# Side-chain replacements in a nanobody against CyaY

The target is the iron donor protein CyaY, a member of the frataxin family, from an Acidobacteriota bacterium. The sequence used may be one domain of the protein.

Target sequence: MDISEFQQRASDLFEQLQDGLDRYQDDLDYEFGHAKLVIHALTKPDVYVVNTQQAAFQMWMAGQAKAWHFDWDEQREDWYDAKNKIGIHEALSTCLSQLCGKAITL

Starting nanobody: QVQLVESGGGLVQAGGSLRLSCAASGFTFSSKMIAWYRQAPGKEREWVAAILPRRGSTKYADSVKGRFTISRDNAKNTVYLQMNSLKPEDTAVYYCYVYLGEFYWGQGTQVTVSA

Here is the predicted structure of the unmutated complex.
Amino acid sequence: MDISEFQQRASDLFEQLQDGLDRYQDDLDYEFGHAKLVIHALTKPDVYVVNTQQAAFQMWMAGQAKAWHFDWDEQREDWYDAKNKIGIHEALSTCLSQLCGKAITL
Amino acid sequence: QVQLVESGGGLVQAGGSLRLSCAASGFTFSSKMIAWYRQAPGKEREWVAAILPRRGSTKYADSVKGRFTISRDNAKNTVYLQMNSLKPEDTAVYYCYVYLGEFYWGQGTQVTVSA
Repeated sequence: MDISEFQQRASDLFEQLQDGLDRYQDDLDYEFGHAKLVIHALTKPDVYVVNTQQAAFQMWMAGQAKAWHFDWDEQREDWYDAKNKIGIHEALSTCLSQLCGKAITL
Repeated sequence: QVQLVESGGGLVQAGGSLRLSCAASGFTFSSKMIAWYRQAPGKEREWVAAILPRRGSTKYADSVKGRFTISRDNAKNTVYLQMNSLKPEDTAVYYCYVYLGEFYWGQGTQVTVSA
């Protein structure tokens, strides 16, 4: 397994998500460290967490008593959860939109 | 161990002021979003205000904007809610909140605003 590629793609994802979240500073705040991104809704005591699971070469997302596990999909060029049939950008955008009551697109 | 302790509640007449404190132990506020919520009898807990860490931003619910001010004293590891021009509809138990891998709430402080 190529850990260097995993670390680079995980780093790229965290950067993309933070850039996207910066567009919604009136609705969301986040903190990032130790390969974990914690996303806070400002108006509700709810969070979504995105973190690496390096042993599985996966990105994990959790919130609202639900979890997603994403593998890098070479054809889609995206982090994709085959069980839930959704990419991480769409999954997180949908969840944050519901939480904030407005359209959030990451 | 993580602990949040609210204080400063009490009985006040409409138009009056109160200052609530939320003292934290077991973690530092400087890198965390801290929020105040309130719960009136028979109602859901509702968001009041938040203070963001490194952005220096404060946010307020529309119902309290212009009357309430959230602030932080990092040296005292304490968050404050200054409540001015209080109304009877501000009557509630006020809670501070932080997420640190789990959801933490204080035990709450009662604010009662009489007409």

The site on the target spans strands and their neighbouring loops. One side is polar and acidic, with Asp22, Gln25, Asp26, Asp29, Tyr30 and Glu31. The other holds Val38, His40, Val47 and Val49, along with the loop from Leu42 to Pro45.

All structures and the effects of all replacements are inferred from computational predictions, not measured. Numbering is sequential along each chain and follows no antibody scheme. Every replacement is in the binder, and each variant is built on and compared with the running best, initially the starting nanobody.

## CDR1 and CDR3 across the target's strands

K32L and Y99F together leave the prediction essentially unchanged, and neither is kept. Binder Lys32 forms a salt bridge with target Glu31, which leucine only grazes. Binder Tyr99 lies against target Val38, His40 and Val47, while phenylalanine keeps both valines and exchanges His40 for Val49.

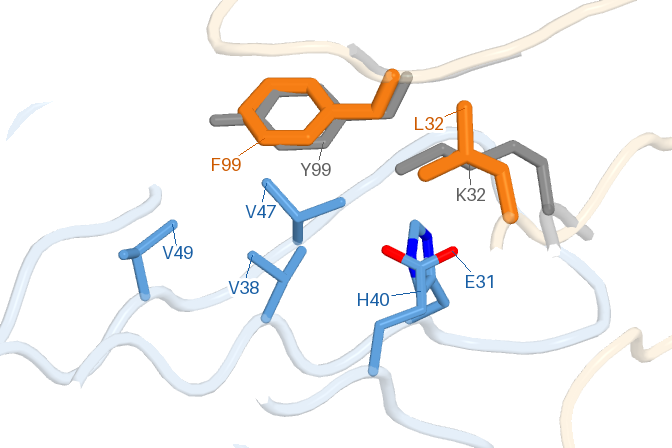
K32L and Y99F, with old side chains in gray, new ones in orange, and target Glu31, Val38, His40, Val47 and Val49 in blue. Each close-up shows one of several predicted models, with close polar atoms joined by dashes; the discussion ignores those that don't recur across predictions.

Y99F alone gives a large predicted loss. The nanobody can no longer be placed reliably on the target, which suggests that the tyrosine hydroxyl matters in this background. Yet the same replacement is tolerated alongside K32L, a difference the contacts do not explain.

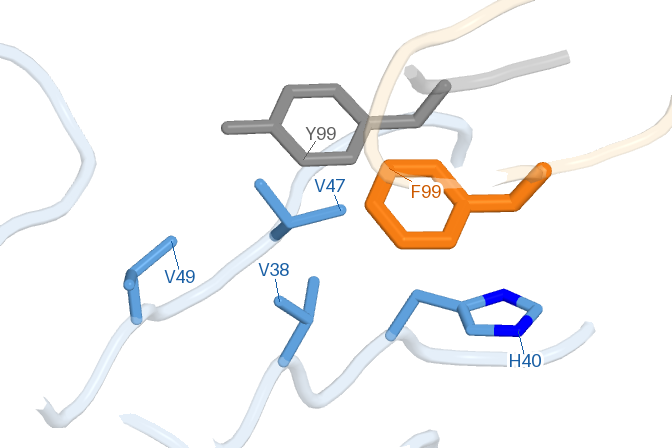
Y99F with target Val38, His40, Val47 and Val49.

F103Y brings a predicted gain and becomes the running best. The ring still rests on target Pro45, Asp46 and Val47, and tyrosine adds a hydrogen bond to the Val47 backbone. Binder Tyr97 also gains one to the backbone of target Pro45. The likely benefit is polar anchoring at no cost in packing.

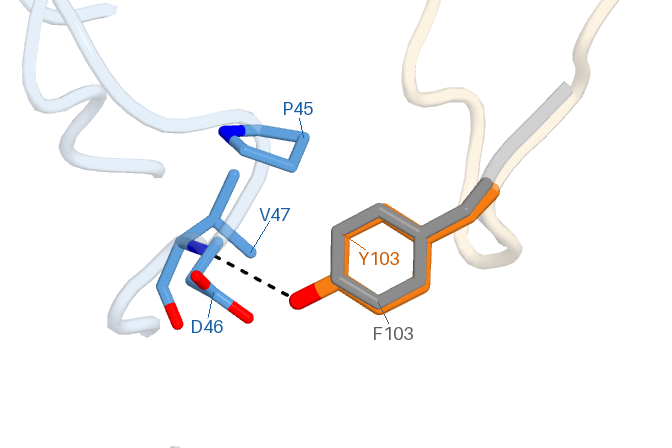
F103Y beside target Pro45, Asp46 and Val47.

With Y97W, the result is a predicted loss. Tryptophan still meets target Pro45 but lacks the hydrogen bond that tyrosine makes to its backbone. The larger ring has no hydroxyl and may fit this loop less well, and the binder keeps Tyr97.

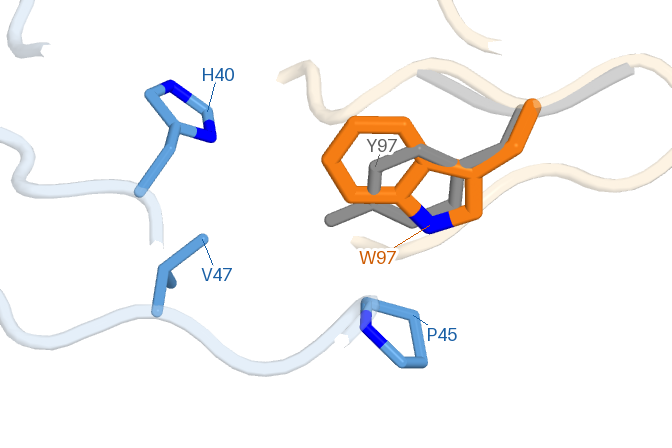
Y97W near target His40, Pro45 and Val47.

## Around target Asp29 and Leu42

The pair M33L and S57R yields a predicted gain, and both are carried forward. Like the methionine before it, binder Leu33 touches target His40 and bonds through its backbone to Glu31, though it gives up Leu42. Binder Ser57 has no lasting contact, whereas arginine reaches target Gln25 with a hydrogen bond and Asp29 with a salt bridge. A positive charge suits this acidic surface, but the variant does not separate the two contributions.

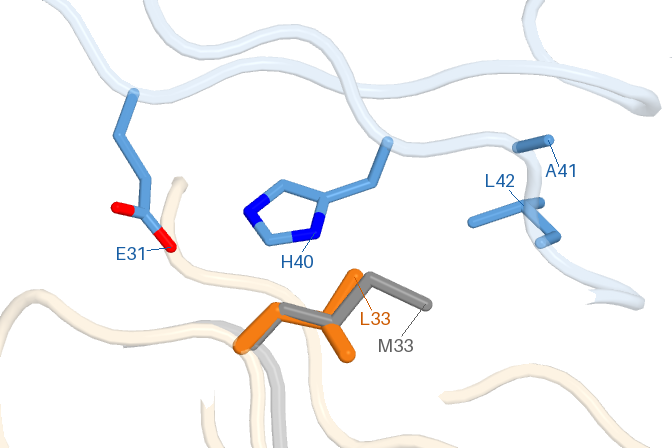
M33L among target Glu31, His40, Ala41 and Leu42.

A large predicted loss follows from L52P. Binder Leu52 spans target Asp29 and Leu42, while proline reaches only Asp29. The binder's Pro53 and Arg54 also lose their packing against target Asp29 and Tyr30, respectively, although binder Lys59 gains a bond to the backbone of target Gln25. Proline restricts the backbone and may distort this stretch of CDR2.

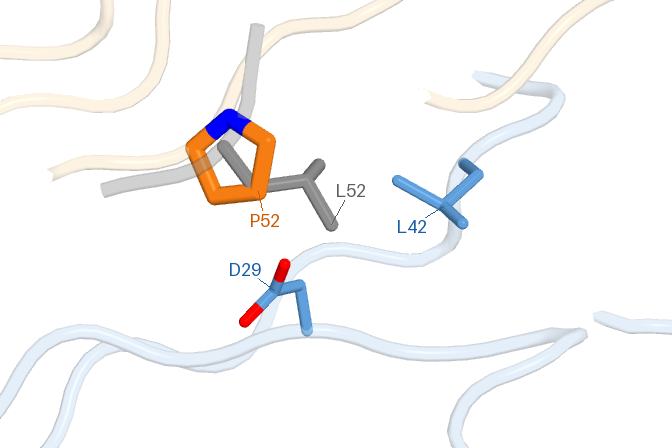
L52P with target Asp29 and Leu42.

## The CDR3 and CDR2 flanks

Y103D produces a large predicted loss, with no dependable bound arrangement. It removes the ring that covers target Pro45, Asp46 and Val47. It would also bring a negative charge near Asp46, so both lost packing and repulsion are plausible causes.

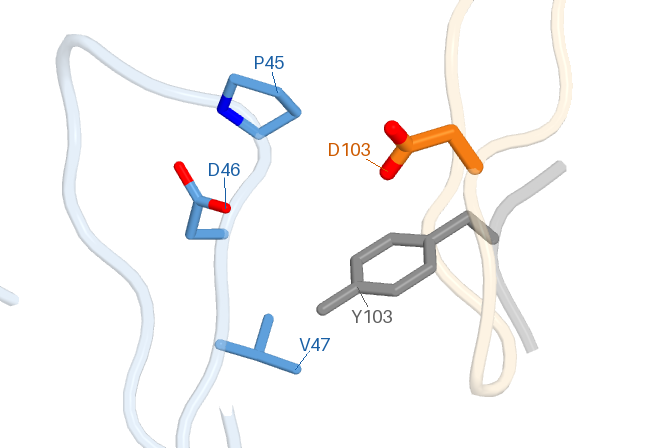
Y103D beside target Pro45, Asp46 and Val47.

Combining R54I with R57L leads to a large predicted loss. In the running best, binder Arg54 forms a salt bridge with target Asp22 and both leans on and hydrogen-bonds to Tyr30, while binder Arg57 engages target Gln25 and Asp29. Aliphatic side chains cannot supply those polar bonds, and the modelled complex becomes uncertain. How much each replacement costs is unresolved.

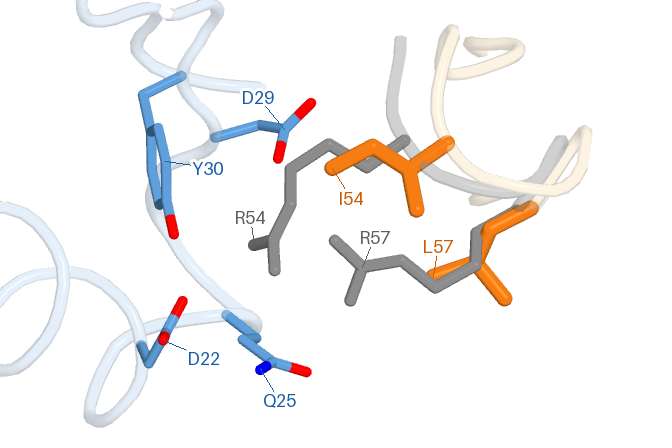
R54I and R57L with target Asp22, Gln25, Asp29 and Tyr30.

For R57Y, the predicted loss is also large. The bonds to target Gln25 and Asp29 disappear, and tyrosine finds no stable partner. Serine makes no lasting contact here in the starting nanobody either, so the bulk of an unengaged ring may add to the cost.

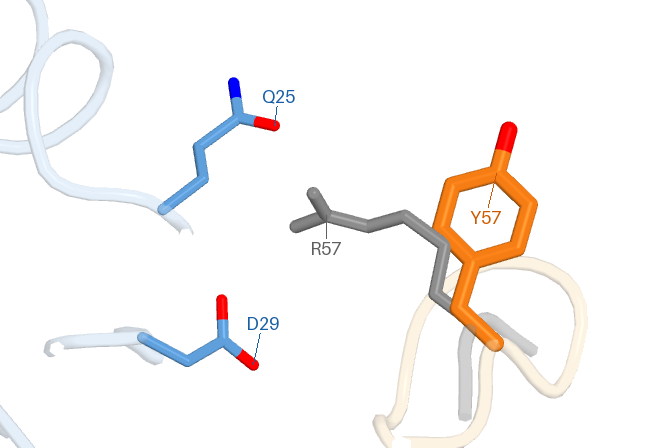
R57Y near target Gln25 and Asp29.

Y103N registers a predicted loss and is set aside. Asparagine hydrogen-bonds to the backbone of target Pro45 but gives up the ring's packing and the bond to target Val47. Binder Lys59 also slips off target Leu42. In this background, the new bond apparently does not make up for what goes.

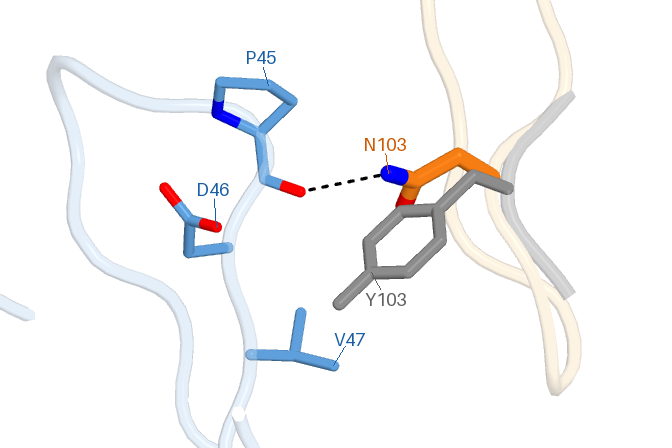
Y103N with target Pro45, Asp46 and Val47.

## The strand from target Asp29 to Glu31

P53S gives a predicted gain and joins the running best. Binder Pro53 simply rests against target Asp29 and Glu31. Serine keeps the Glu31 contact, bonds to Asp29 through both backbone and side chain, and also bonds to the backbone of target Tyr30. Binder Leu33 now touches target Asp29 as well. Proline has no backbone NH, so freeing that donor beside an acidic residue is a plausible source of the gain.

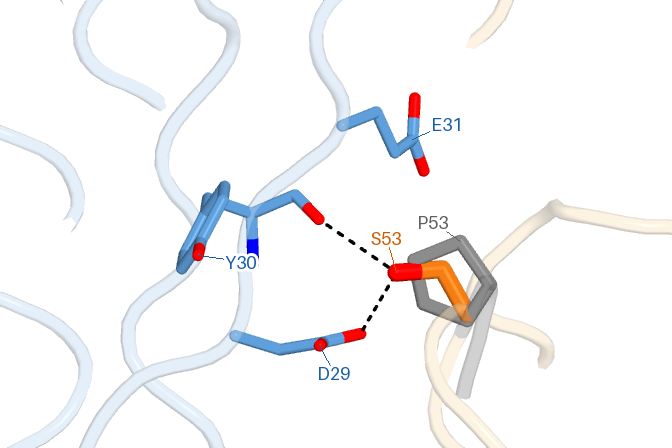
P53S along target Asp29, Tyr30 and Glu31.

Shortening the neighbouring side chain with L52A causes a predicted loss. Alanine retains target Asp29 but falls short of Leu42. Binder Lys59 trades its salt bridge with target Asp26 for a bond to that residue's backbone, and binder Tyr97 loses its bond to target Pro45, though binder Tyr99 picks up target His40. Alanine and proline both forfeit Leu42, suggesting that leucine's nonpolar reach is useful.

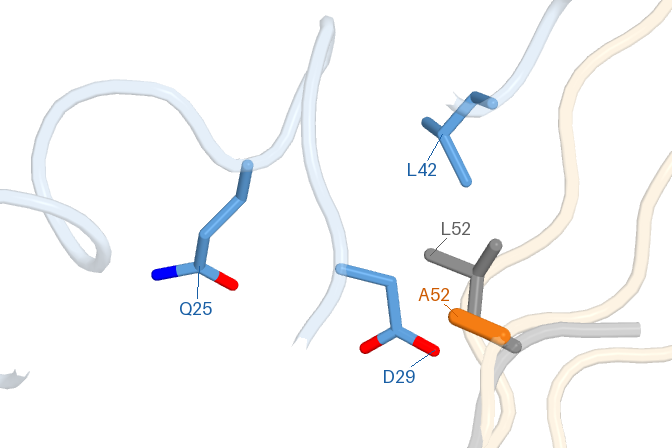
L52A with target Gln25, Asp29 and Leu42.

L33N results in a large predicted loss. Binder Leu33 sits against target Asp29 and His40, with its backbone bonded to Glu31, and with asparagine no reliable placement emerges. Both methionine and leucine are accommodated here, so a polar amide is probably costly to bury at this spot.

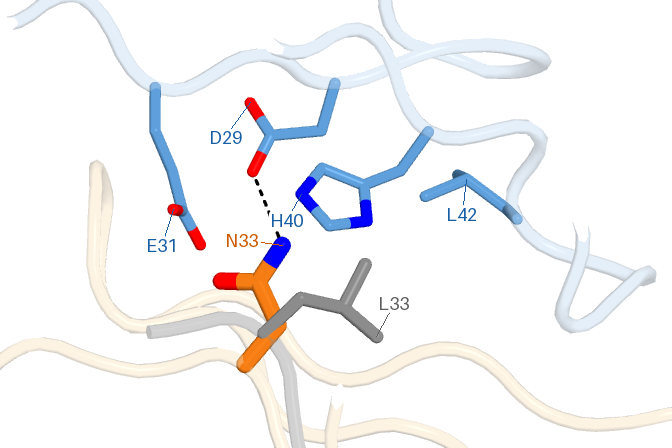
L33N among target Asp29, Glu31, His40 and Leu42.

## The target's Pro45 loop and acidic face

Y97L comes with a large predicted loss. Tyrosine presses on target Pro45 and bonds to its backbone, while leucine hardly reaches it. Binder Tyr103 shifts its hydrogen bond from the backbone of target Val47 to that of Asp46, and binder Leu33 loses its bond to target Glu31, although binder Tyr99 gains contact with target His40. Taken with Y97W, this suggests that tyrosine has a suitable length and shape for the loop.

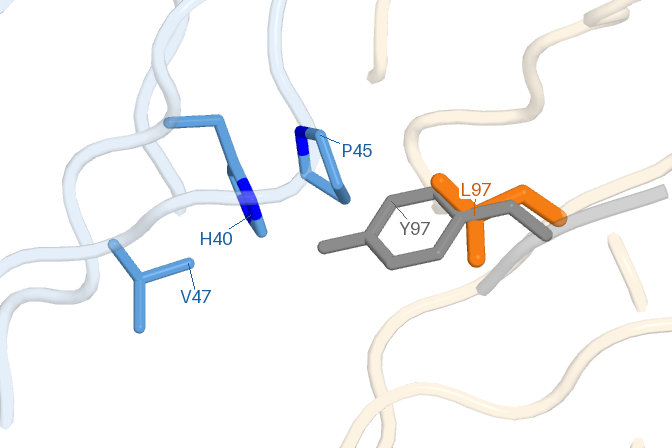
Y97L near target His40, Pro45 and Val47.

The outcome of R54Y is a predicted loss. Tyrosine settles against target Gln25, with a backbone bond to Asp29, but lacks arginine's salt bridge to target Asp22 and its hold on Tyr30. Binder Ser53 also loses contact with target Glu31. A long, positive side chain appears to match this corner better.

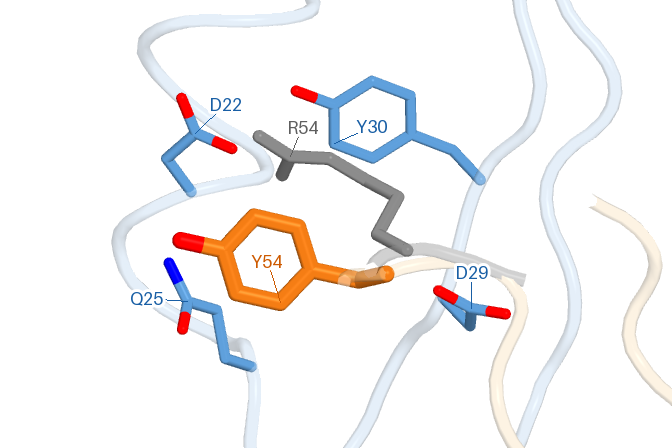
R54Y with target Asp22, Gln25, Asp29 and Tyr30.

Together, S53A, R57S and Y103N deliver a predicted gain, and all three enter the running best. Binder Ala53 loses serine's other hydrogen bonds but keeps the backbone bond to target Asp29 and the contact with Glu31, consistent with the backbone being what counts here. Binder Arg57, by now bonded only to target Gln25, gives way to a serine with no regular partner. Binder Asn103 again exchanges ring packing for a bond to the backbone of target Pro45. Binder Tyr97 loses its own bond there, and binder Tyr99 gains target His40.

These contacts do not readily explain the gain, and no single replacement can take the credit. Y103N alone is a predicted loss in an earlier background, so either its effect depends on context or the other replacements outweigh it.

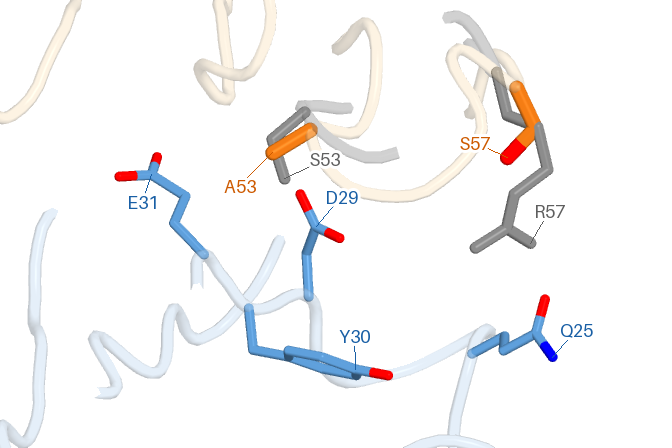
S53A and R57S with target Gln25, Asp29, Tyr30 and Glu31.

## The CDR1 rim and CDR2

S31G makes no appreciable difference to the prediction and is not adopted. Serine and glycine each only brush target Glu31, so there seems to be little interaction to lose.

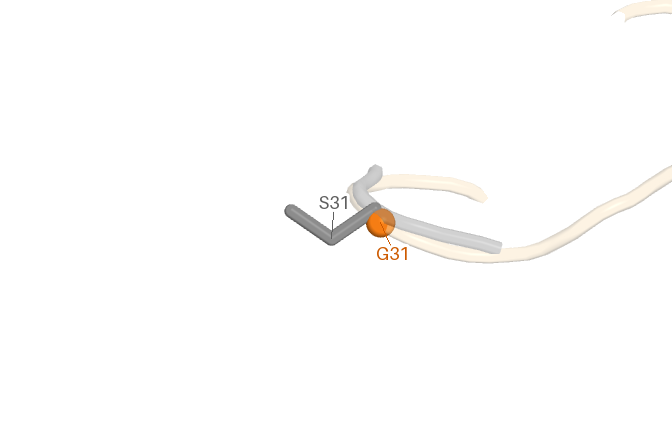
S31G, with no target residue close enough to be drawn.

S31G, L52A and S57R in combination show a predicted loss. Binder Gly31 remains peripheral, and binder Arg57 lies against target Gln25 without forming a salt bridge. Binder Ala52 loses target Leu42. Binder Lys59 picks up that leucine but again swaps its salt bridge with target Asp26 for a backbone bond. The pattern resembles L52A alone, making that replacement a likely contributor, though it is not isolated here.

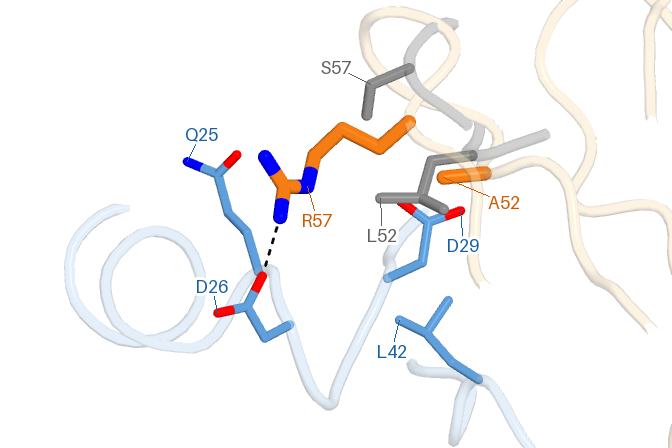
L52A and S57R with target Gln25, Asp26, Asp29 and Leu42.

## The whole interface

The overall best is the variant that introduces S53A, R57S and Y103N. It differs from the starting nanobody by M33L, P53A and F103N, with position 57 back at serine. Its interface is modelled with confidence, and the predicted gain over the start is large.

Final nanobody: QVQLVESGGGLVQAGGSLRLSCAASGFTFSSKLIAWYRQAPGKEREWVAAILARRGSTKYADSVKGRFTISRDNAKNTVYLQMNSLKPEDTAVYYCYVYLGENYWGQGTQVTVSA

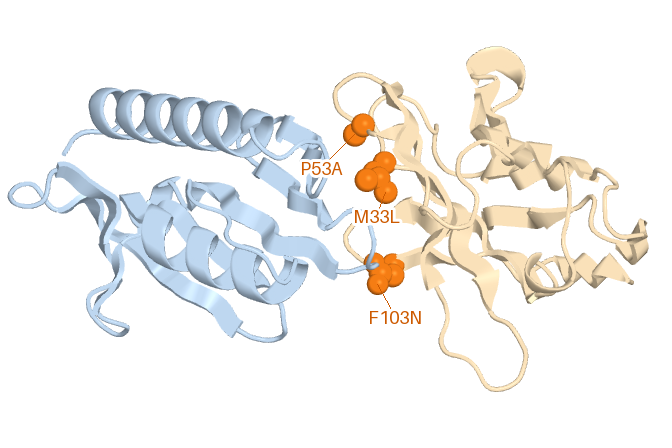
The final complex, with the target in pale blue, the binder in pale orange, and side chains that differ from the start as orange spheres.

On the target's acidic side, the predictions favor positive side chains that reach a partner: binder Arg54 at target Asp22, binder Lys59 at target Asp26 and, less decisively, binder Lys32 at target Glu31. At binder position 53, they favor a small residue whose backbone can donate a hydrogen bond to target Asp29. Leucines at binder positions 33 and 52 provide nonpolar contact with target His40 and Leu42.

On the other side, they favor binder Tyr97 against target Pro45 and binder Tyr99 over target Val38, His40 and Val47. The binder's framework residues Tyr37, Trp47 and Trp105 also hold the target's Leu42 to Pro45 loop, though no variant tests them. Binder position 103 is best served by a neutral side chain that bonds to the target backbone, either tyrosine or, in the final combination, asparagine. Binder position 57 accepts serine or arginine, depending on context.

In the binder, the predictions disfavor aspartate at 103, asparagine at 33, proline or alanine at 52, tyrosine at 54 or 57, leucine or tryptophan at 97, and Y99F on its own. Because replacements can fare differently alone and together, each of these preferences is most dependable in the background where it appears.